The target is effector-associated constant component EACC1 from Nocardia.

Target sequence: MREQMEFTVVEVGADPERLSWDSDLLLAELRELDFDDIGRPTGGPASARTRAGDVTAVASIIAIVSSPAVTQAAIEVVKSWLTRRDHGVVRVKLDDDEIEIPVASTDEKRKLLAAFLARHRAPNHGKT

Starting minibinder sequence: SYDVEEALLRLADAPTAEELERLKREVLEHAESERQRRRAERYYDLNREYLERFGPRPPRAAQ

This is the structural model for those sequences.
């Protein structure tokens, strides 16, 4: 079963061009995984101005995945990438389900991520 | 022993040109496969372009 994964890098106060270049490194790391396909969506990076004049930069990566193991590996790549940057978040969408991955995790956020991964695994030990 | 996979990630996110060059040399010296060498060159090229355009990355949280 092929599913669509979308990774949306979000950084408040960031230059959109800088975020796009920085996210190219994330894309290169993700390309080492066995996705069926991965790349950028149509269109360029986007930004929005807040009431205080802050800019929120957004950069997206879209992938086609057919293996829960690749999904789990991708989440680990994202976590590692965020930890090394020490700011920003990545929203991961898998079909109609979405989770946000922050730089630092609490116990509550770790439980939410584990539940997300469990929802998207093939049935374990399921013999019919 | 030297962890080439971890060093590749550090290369991809190296904060300065000096660190980028050092990590590239270390990774290529310890690489065990052509796949690892190609990854090192790709990550080096991407991060070098970033650093040339935007300057050094901000320092990480204090040690």
């Amino acid at each position: 079963m092929r599913e669509q994964m979308e990774f949306t890098v979000v950084e408040v106060g960031a230059d959109p061009e800088r975020l796009s270049w920085d996210s190219d490194l994330l894309l290169a790391e993700l390309r080492e995984l066995d996705f069926d396909d991965i790349g950028r969506p149509t269109g360029g990076p986007a930004s929005a101005r807040t009431r205080a004049g802050d800019v929120t930069a957004v950069a997206s990566i879209i992938a086609i995945v057919s293996s829960p193991a690749v999904t789990q590996a991708a989440i680990e790549v994202v976590k590692s990438w965020l930890t090394r940057r020490d700011h920003g978040v990545v929203r991961v969408k898998l079909d109609d389900d979405e989770i946000e991955i922050p730089v630092a995790s609490t116990d509550e956020k770790r439980k939410l991520l584990a539940a997300f991964l469990a929802r998207h695994r093939a049935p374990n030990h399921g013999k019919t | 022993s030297y962890d080439v996979e971890e060093a590749l990630l550090r290369l991809a996110d190296a904060p300065t040109a000096e660190e980028l060059e050092r990590l590239k040399r270390e990774v290529l010296e310890h690489a065990e496969s052509e796949r690892q060498r190609r990854r090192a060159e790709r990550y080096y090229d991407l991060n070098r372009e970033y650093l040339e355009r935007f300057g050094p990355r901000p320092p990480r949280a204090a040690q």

All structures and binding effects described here are predicted by computation, not measured.

Round 1 tests R60→Y. The modeled complex suggests that binding is about the same as for the starting design. The binder's loop residue R60 only grazes target R84, and tyrosine finds no steady partner, so little seems to be at stake. The swap is not kept.

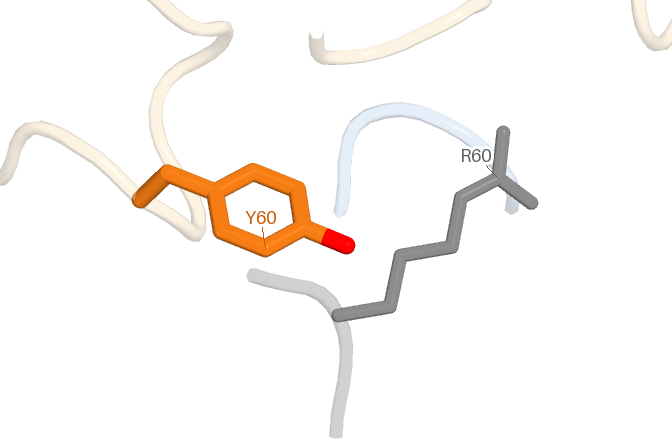
R60→Y, with the old binder laid onto the new pose; close-ups show old side chains in gray, new ones in orange and target residues in blue, though none is near enough to draw here. These views use one predicted model apiece and draw its polar contacts as dashes; some don't hold up in repeat predictions, and the text doesn't count them.

Round 2 tries L9→Y, which, per the model, probably impairs recognition of the target. L9, in binder helix 1, rests against target R84, whereas the variant cannot be placed with confidence. The aromatic ring may be too bulky for this spot, and leucine stays.

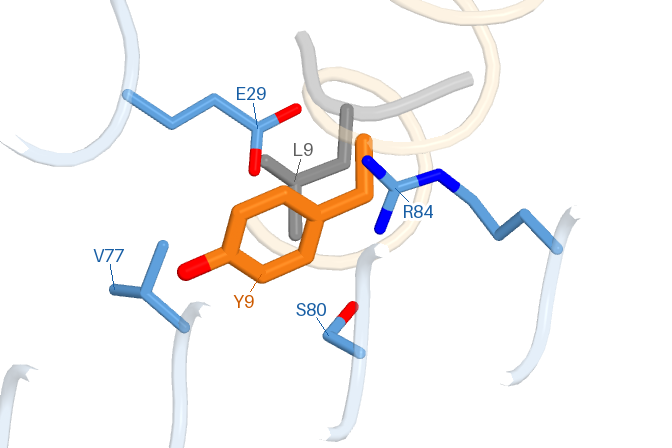
L9→Y beside target E29, V77, S80 and R84.

In round 3, variant F54→A has far lower predicted affinity than the best design so far. F54, in binder helix 3, lies against target E17, R18 and W21. With alanine no reliable pose emerges, presumably because a methyl group cannot cover the same surface.

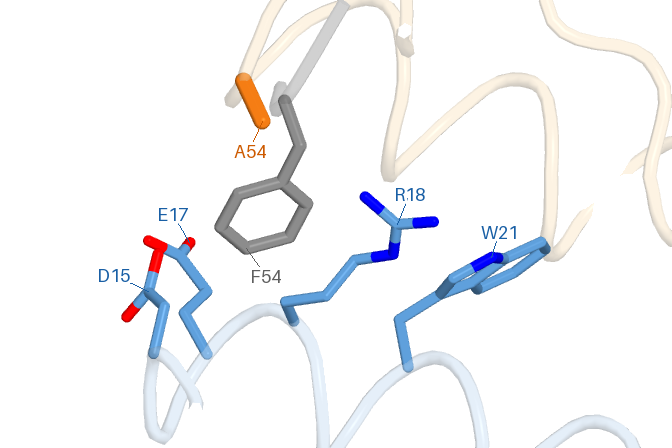
F54→A with target D15, E17, R18 and W21.

Round 4 makes Y43→L in helix 3, and the modeled complex suggests looser binding. Tyrosine sits against target A28 and E29, while leucine only brushes target L25 and A28. A new backbone hydrogen bond between binder L9 and target R84 apparently does not make up for the ring's lost packing.

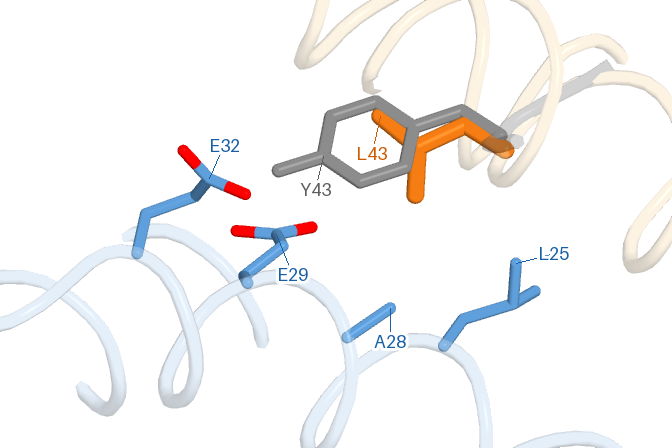
Y43→L near target L25, A28, E29 and E32.

Round 5 combines L9→Q + R35→K + R60→Q, which the model indicates probably weakens recognition. The pose becomes uncertain. Previously, L9 leaned on target R84, R60 grazed it, and R35 in helix 3 held target E32 through a salt bridge and a hydrogen bond to its backbone. Lysine may not reproduce that double grip, but no swap is isolated.

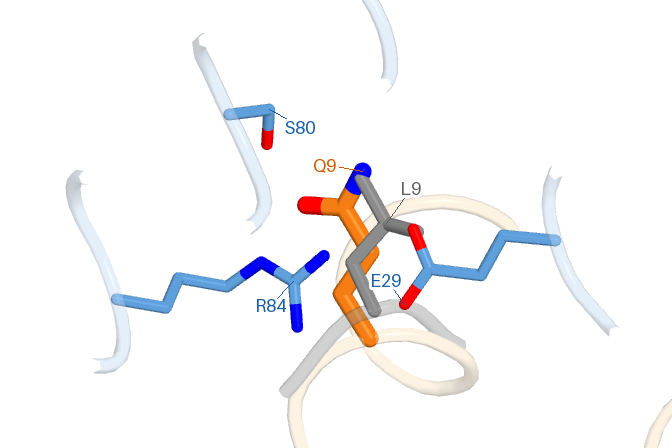
L9→Q with target E29, S80 and R84.

In round 6, variant D13→A + R35→Q + R57→T has much lower computed affinity than the best design so far. Before the swaps, D13 in helix 1 touches target R84, while R35 and loop residue R57 form salt bridges with target E32 and D22, respectively. No dependable pose remains, plausibly because neutral side chains cannot replace those charge pairs.

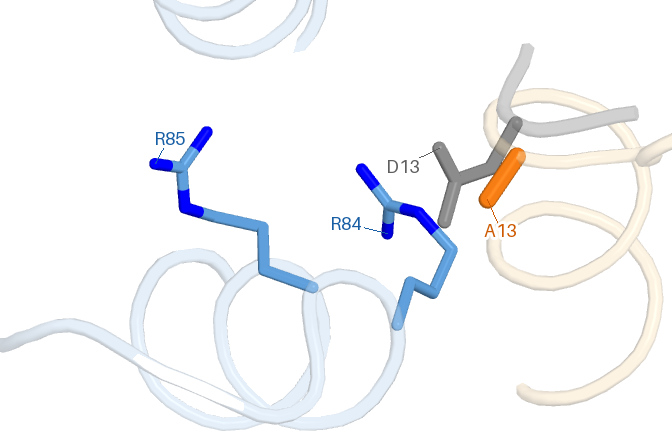
D13→A beside target R84 and R85.

Round 7 introduces Y50→L + F54→K + A61→Y, and the modeled complex points to weaker binding. Y50 in helix 3 hydrogen-bonds to target R18 and, with F54, covers target R18 and W21; loop residue A61 hardly reaches target D86. Removing both helix 3 rings may explain the variant's uncertain placement, though the effects cannot be separated.

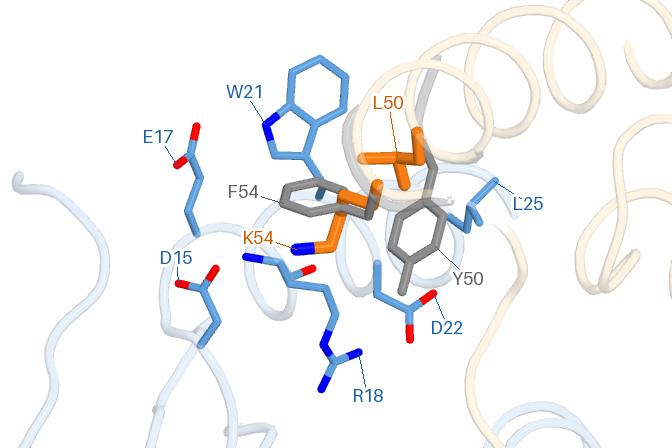
Y50→L + F54→K laid onto the earlier design's pose, with target residues including E17, R18, W21 and D22.

Round 8 tests R53→L, which, according to the model, probably impairs recognition. R53 in helix 3 pairs with target E17 and lies against target W21. The variant has no clear pose, suggesting that a short hydrophobic side chain cannot stand in for arginine's reach and charge.

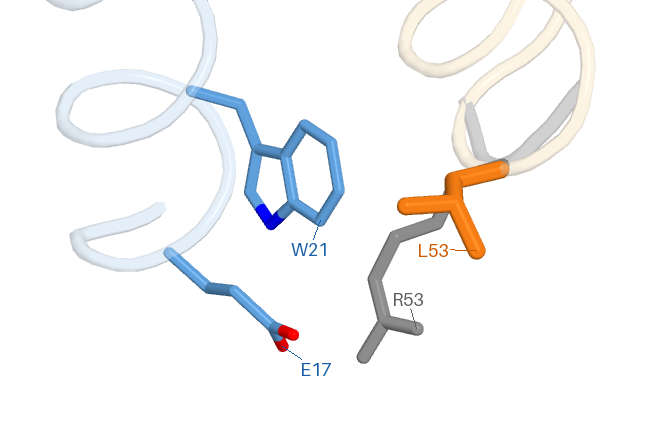
R53→L laid onto the earlier design's pose, with target E17 and W21.

In round 9, variant L9→W has lower predicted affinity than the best design so far, which is still the starting sequence. Leucine's contact with target R84 gives way to an unsettled pose, as it does with tyrosine. Large aromatics appear to fit poorly here.

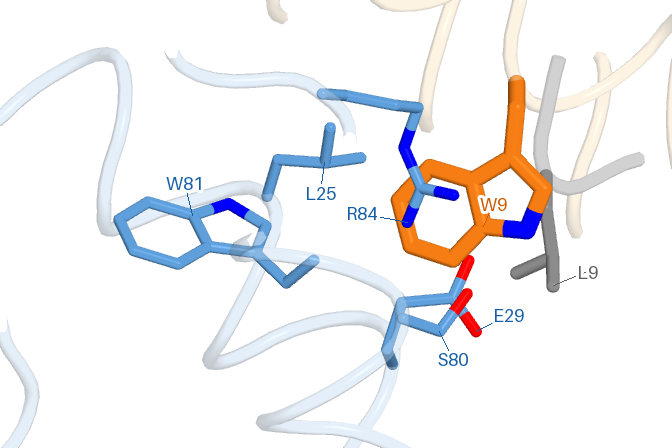
L9→W among target L25, E29, S80, W81 and R84.

Round 10 brings R42→E + D45→R + R60→H, and the modeled complex suggests tighter binding. In helix 3, position 42 still touches target A28 but loses its salt bridge to target E32, and position 45 has no steady target contact before or after. H60 lightly touches target R85 as well as R84. These contacts do not explain the gain. All three swaps are carried forward.

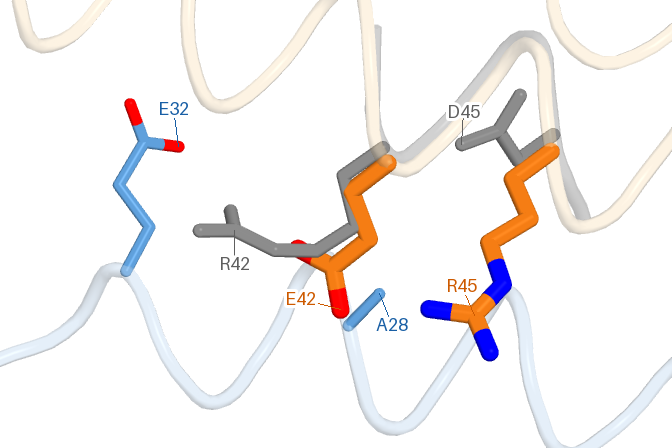
R42→E + D45→R with target A28 and E32.

Round 11 tries F54→W, which, per the model, probably enhances recognition. Phenylalanine contacts target E17, R18 and W21; tryptophan keeps the first two and trades W21 for D15 in a target loop. The larger ring may cover this end of the site better. The swap is kept.

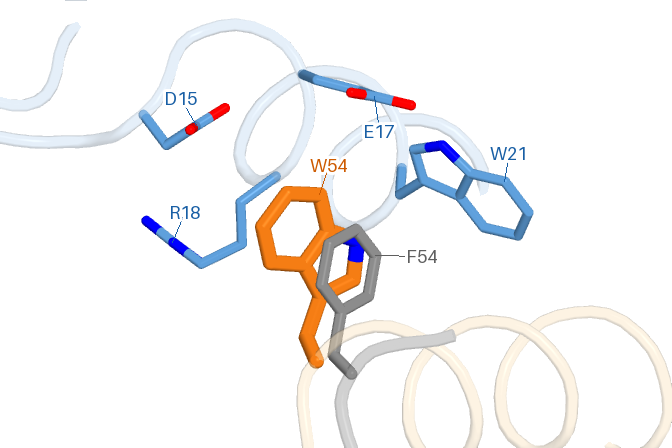
F54→W with target D15, E17, R18 and W21.

In round 12, variant R39→Y + E42→R + W54→I has far lower expected affinity than the best design so far. Beforehand, R39 in helix 3 rests on target E32, E42 on target A28, and W54 on target D15, E17 and R18. Although E42→R removes a like charge near target E32, no reliable pose results. Losing the ring at 54 is a plausible but unisolated cause.

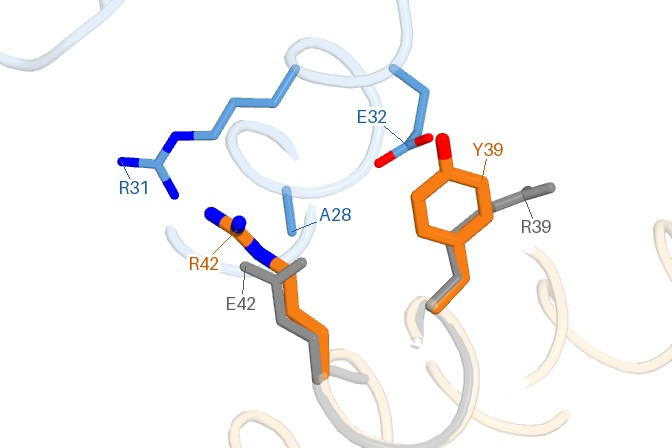
R39→Y + E42→R laid onto the earlier design's pose, with target A28, R31 and E32.

Round 13 combines L9→Y + R35→K + E42→I, and the modeled complex suggests much looser binding. The replaced residues contact target R84, E32 and A28, respectively, and the variant's placement is too uncertain to assign new contacts. L9→Y is unfavorable alone in round 2 and may contribute again, as may losing arginine's hydrogen-bonding geometry at 35.

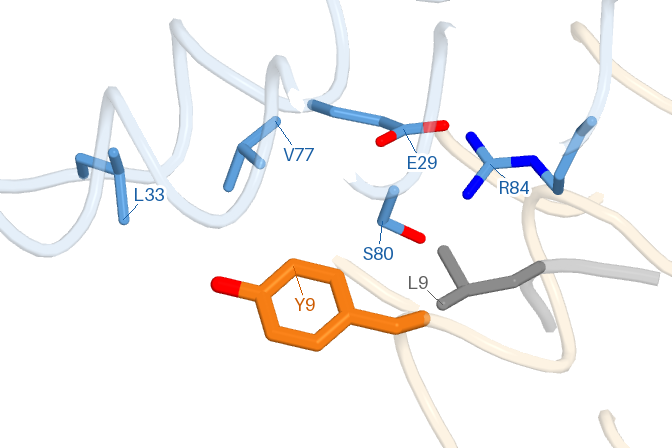
L9→Y near target E29, L33, V77, S80 and R84.

Round 14 makes E49→R + Y50→R + W54→F, which the model indicates probably impairs recognition severely. Position 49 in helix 3 stays against target W21. R50 gains a salt bridge to target D22 but loses tyrosine's hydrogen bond and packing with target R18, and F54 touches target W21 instead of D15. Binder R57 also loses its bridge to target D22, so the two arginines may compete for one carboxylate.

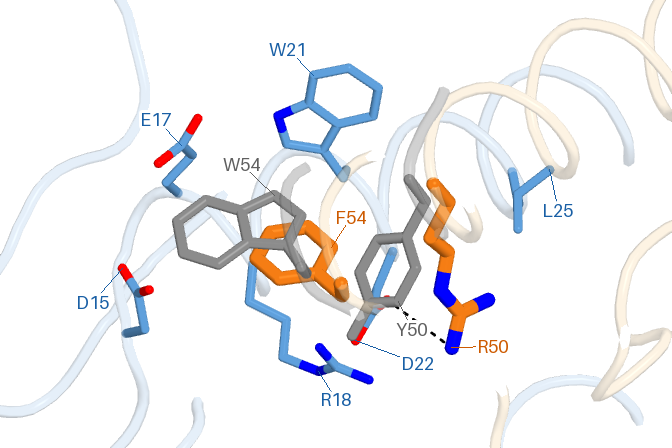
Y50→R + W54→F with target D15, E17, R18, W21, D22 and L25.

In round 15, variant A12→S + E42→L + Y43→L has much lower computed affinity than the best design so far. A12 in helix 1 skims target L25, E29 and R85, while E42 and Y43 both meet target A28, and Y43 also target E29. The variant lacks a dependable pose. Round 4 suggests that losing the tyrosine accounts for part of the drop.

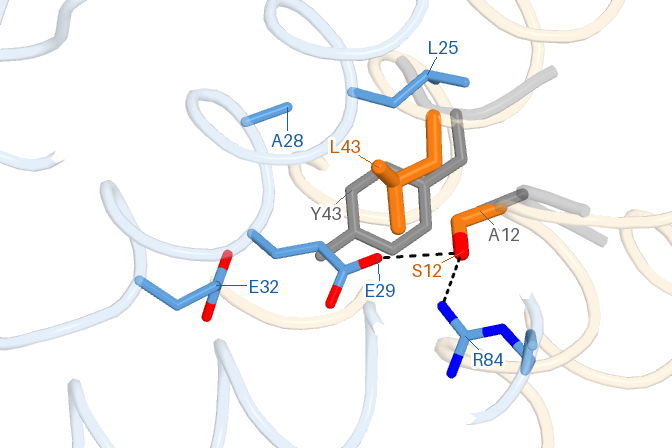
A12→S + Y43→L with target L25, A28, E29, E32 and R84.

Round 16 tests E49→R alone, and the modeled complex points to tighter binding. Arginine keeps the contact with target W21 and adds a salt bridge to target D24, a pairing that glutamate cannot make and the likely source of the gain. The loss in round 14 therefore probably stems from the accompanying swaps. E49→R is carried forward.

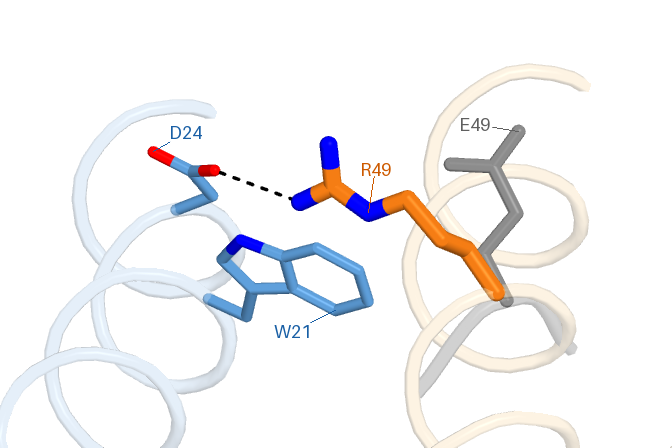
E49→R beside target W21 and D24.

Round 17 introduces A12→Y + D13→Q + W54→E, which, per the model, probably weakens recognition greatly. No clear pose remains, and each swap offers a possible reason. Tyrosine may crowd target L25 and E29, which A12 just reaches; glutamine cannot keep the salt bridge that D13 now makes with target R84; and glutamate replaces a ring lying against the target's acidic D15 and E17.

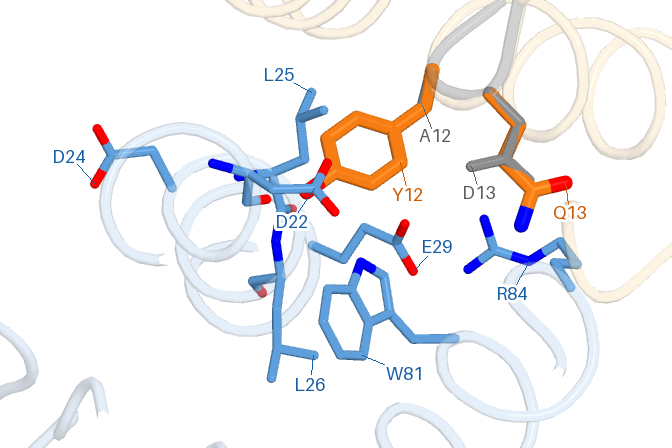
A12→Y + D13→Q laid onto the earlier design's pose, with target residues including L25, E29, W81 and R84.

The best design overall comes from round 16. It carries R42→E + D45→R + E49→R + F54→W + R60→H, has a confidently modeled interface, and is predicted to bind far better than the start.

Final sequence: SYDVEEALLRLADAPTAEELERLKREVLEHAESERQRRRAEEYYRLNRRYLERWGPRPPHAAQ

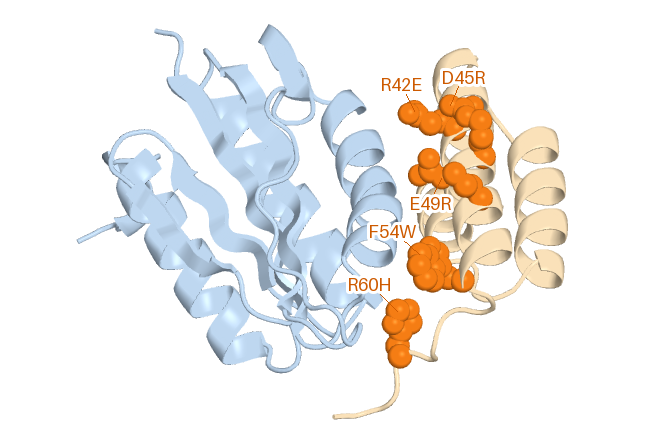
The whole final complex, with the target in pale blue, the binder in pale orange and side chains that differ from the start as orange spheres.

The predictions favor a binder whose helix 3 carries most of the interface through aromatic rings and arginines. The preferred rings are tyrosine at 43 against target A28 and E29, tyrosine at 50 against target R18, W21 and D22, and tryptophan at 54 against target D15, E17 and R18. Between them, binder L46 meets target D24 and L25. Arginines at 35, 49, 53 and loop position 57 pair with target E32, D24, E17 and D22, respectively, and those at 49 and 53 also lie against target W21. From helix 1, leucine at 9 and aspartate at 13 engage target R84, whose backbone hydrogen-bonds with binder H60. The binder's E42, R45 and H60 are supported only as a group, and R35, R57, D13 and Y50 are never changed alone.

The predictions argue against large aromatics at 9, leucine at 43 or 53, and removing the ring at 54. Less directly, they also disfavor replacing Y50, even with an arginine that gains a salt bridge of its own.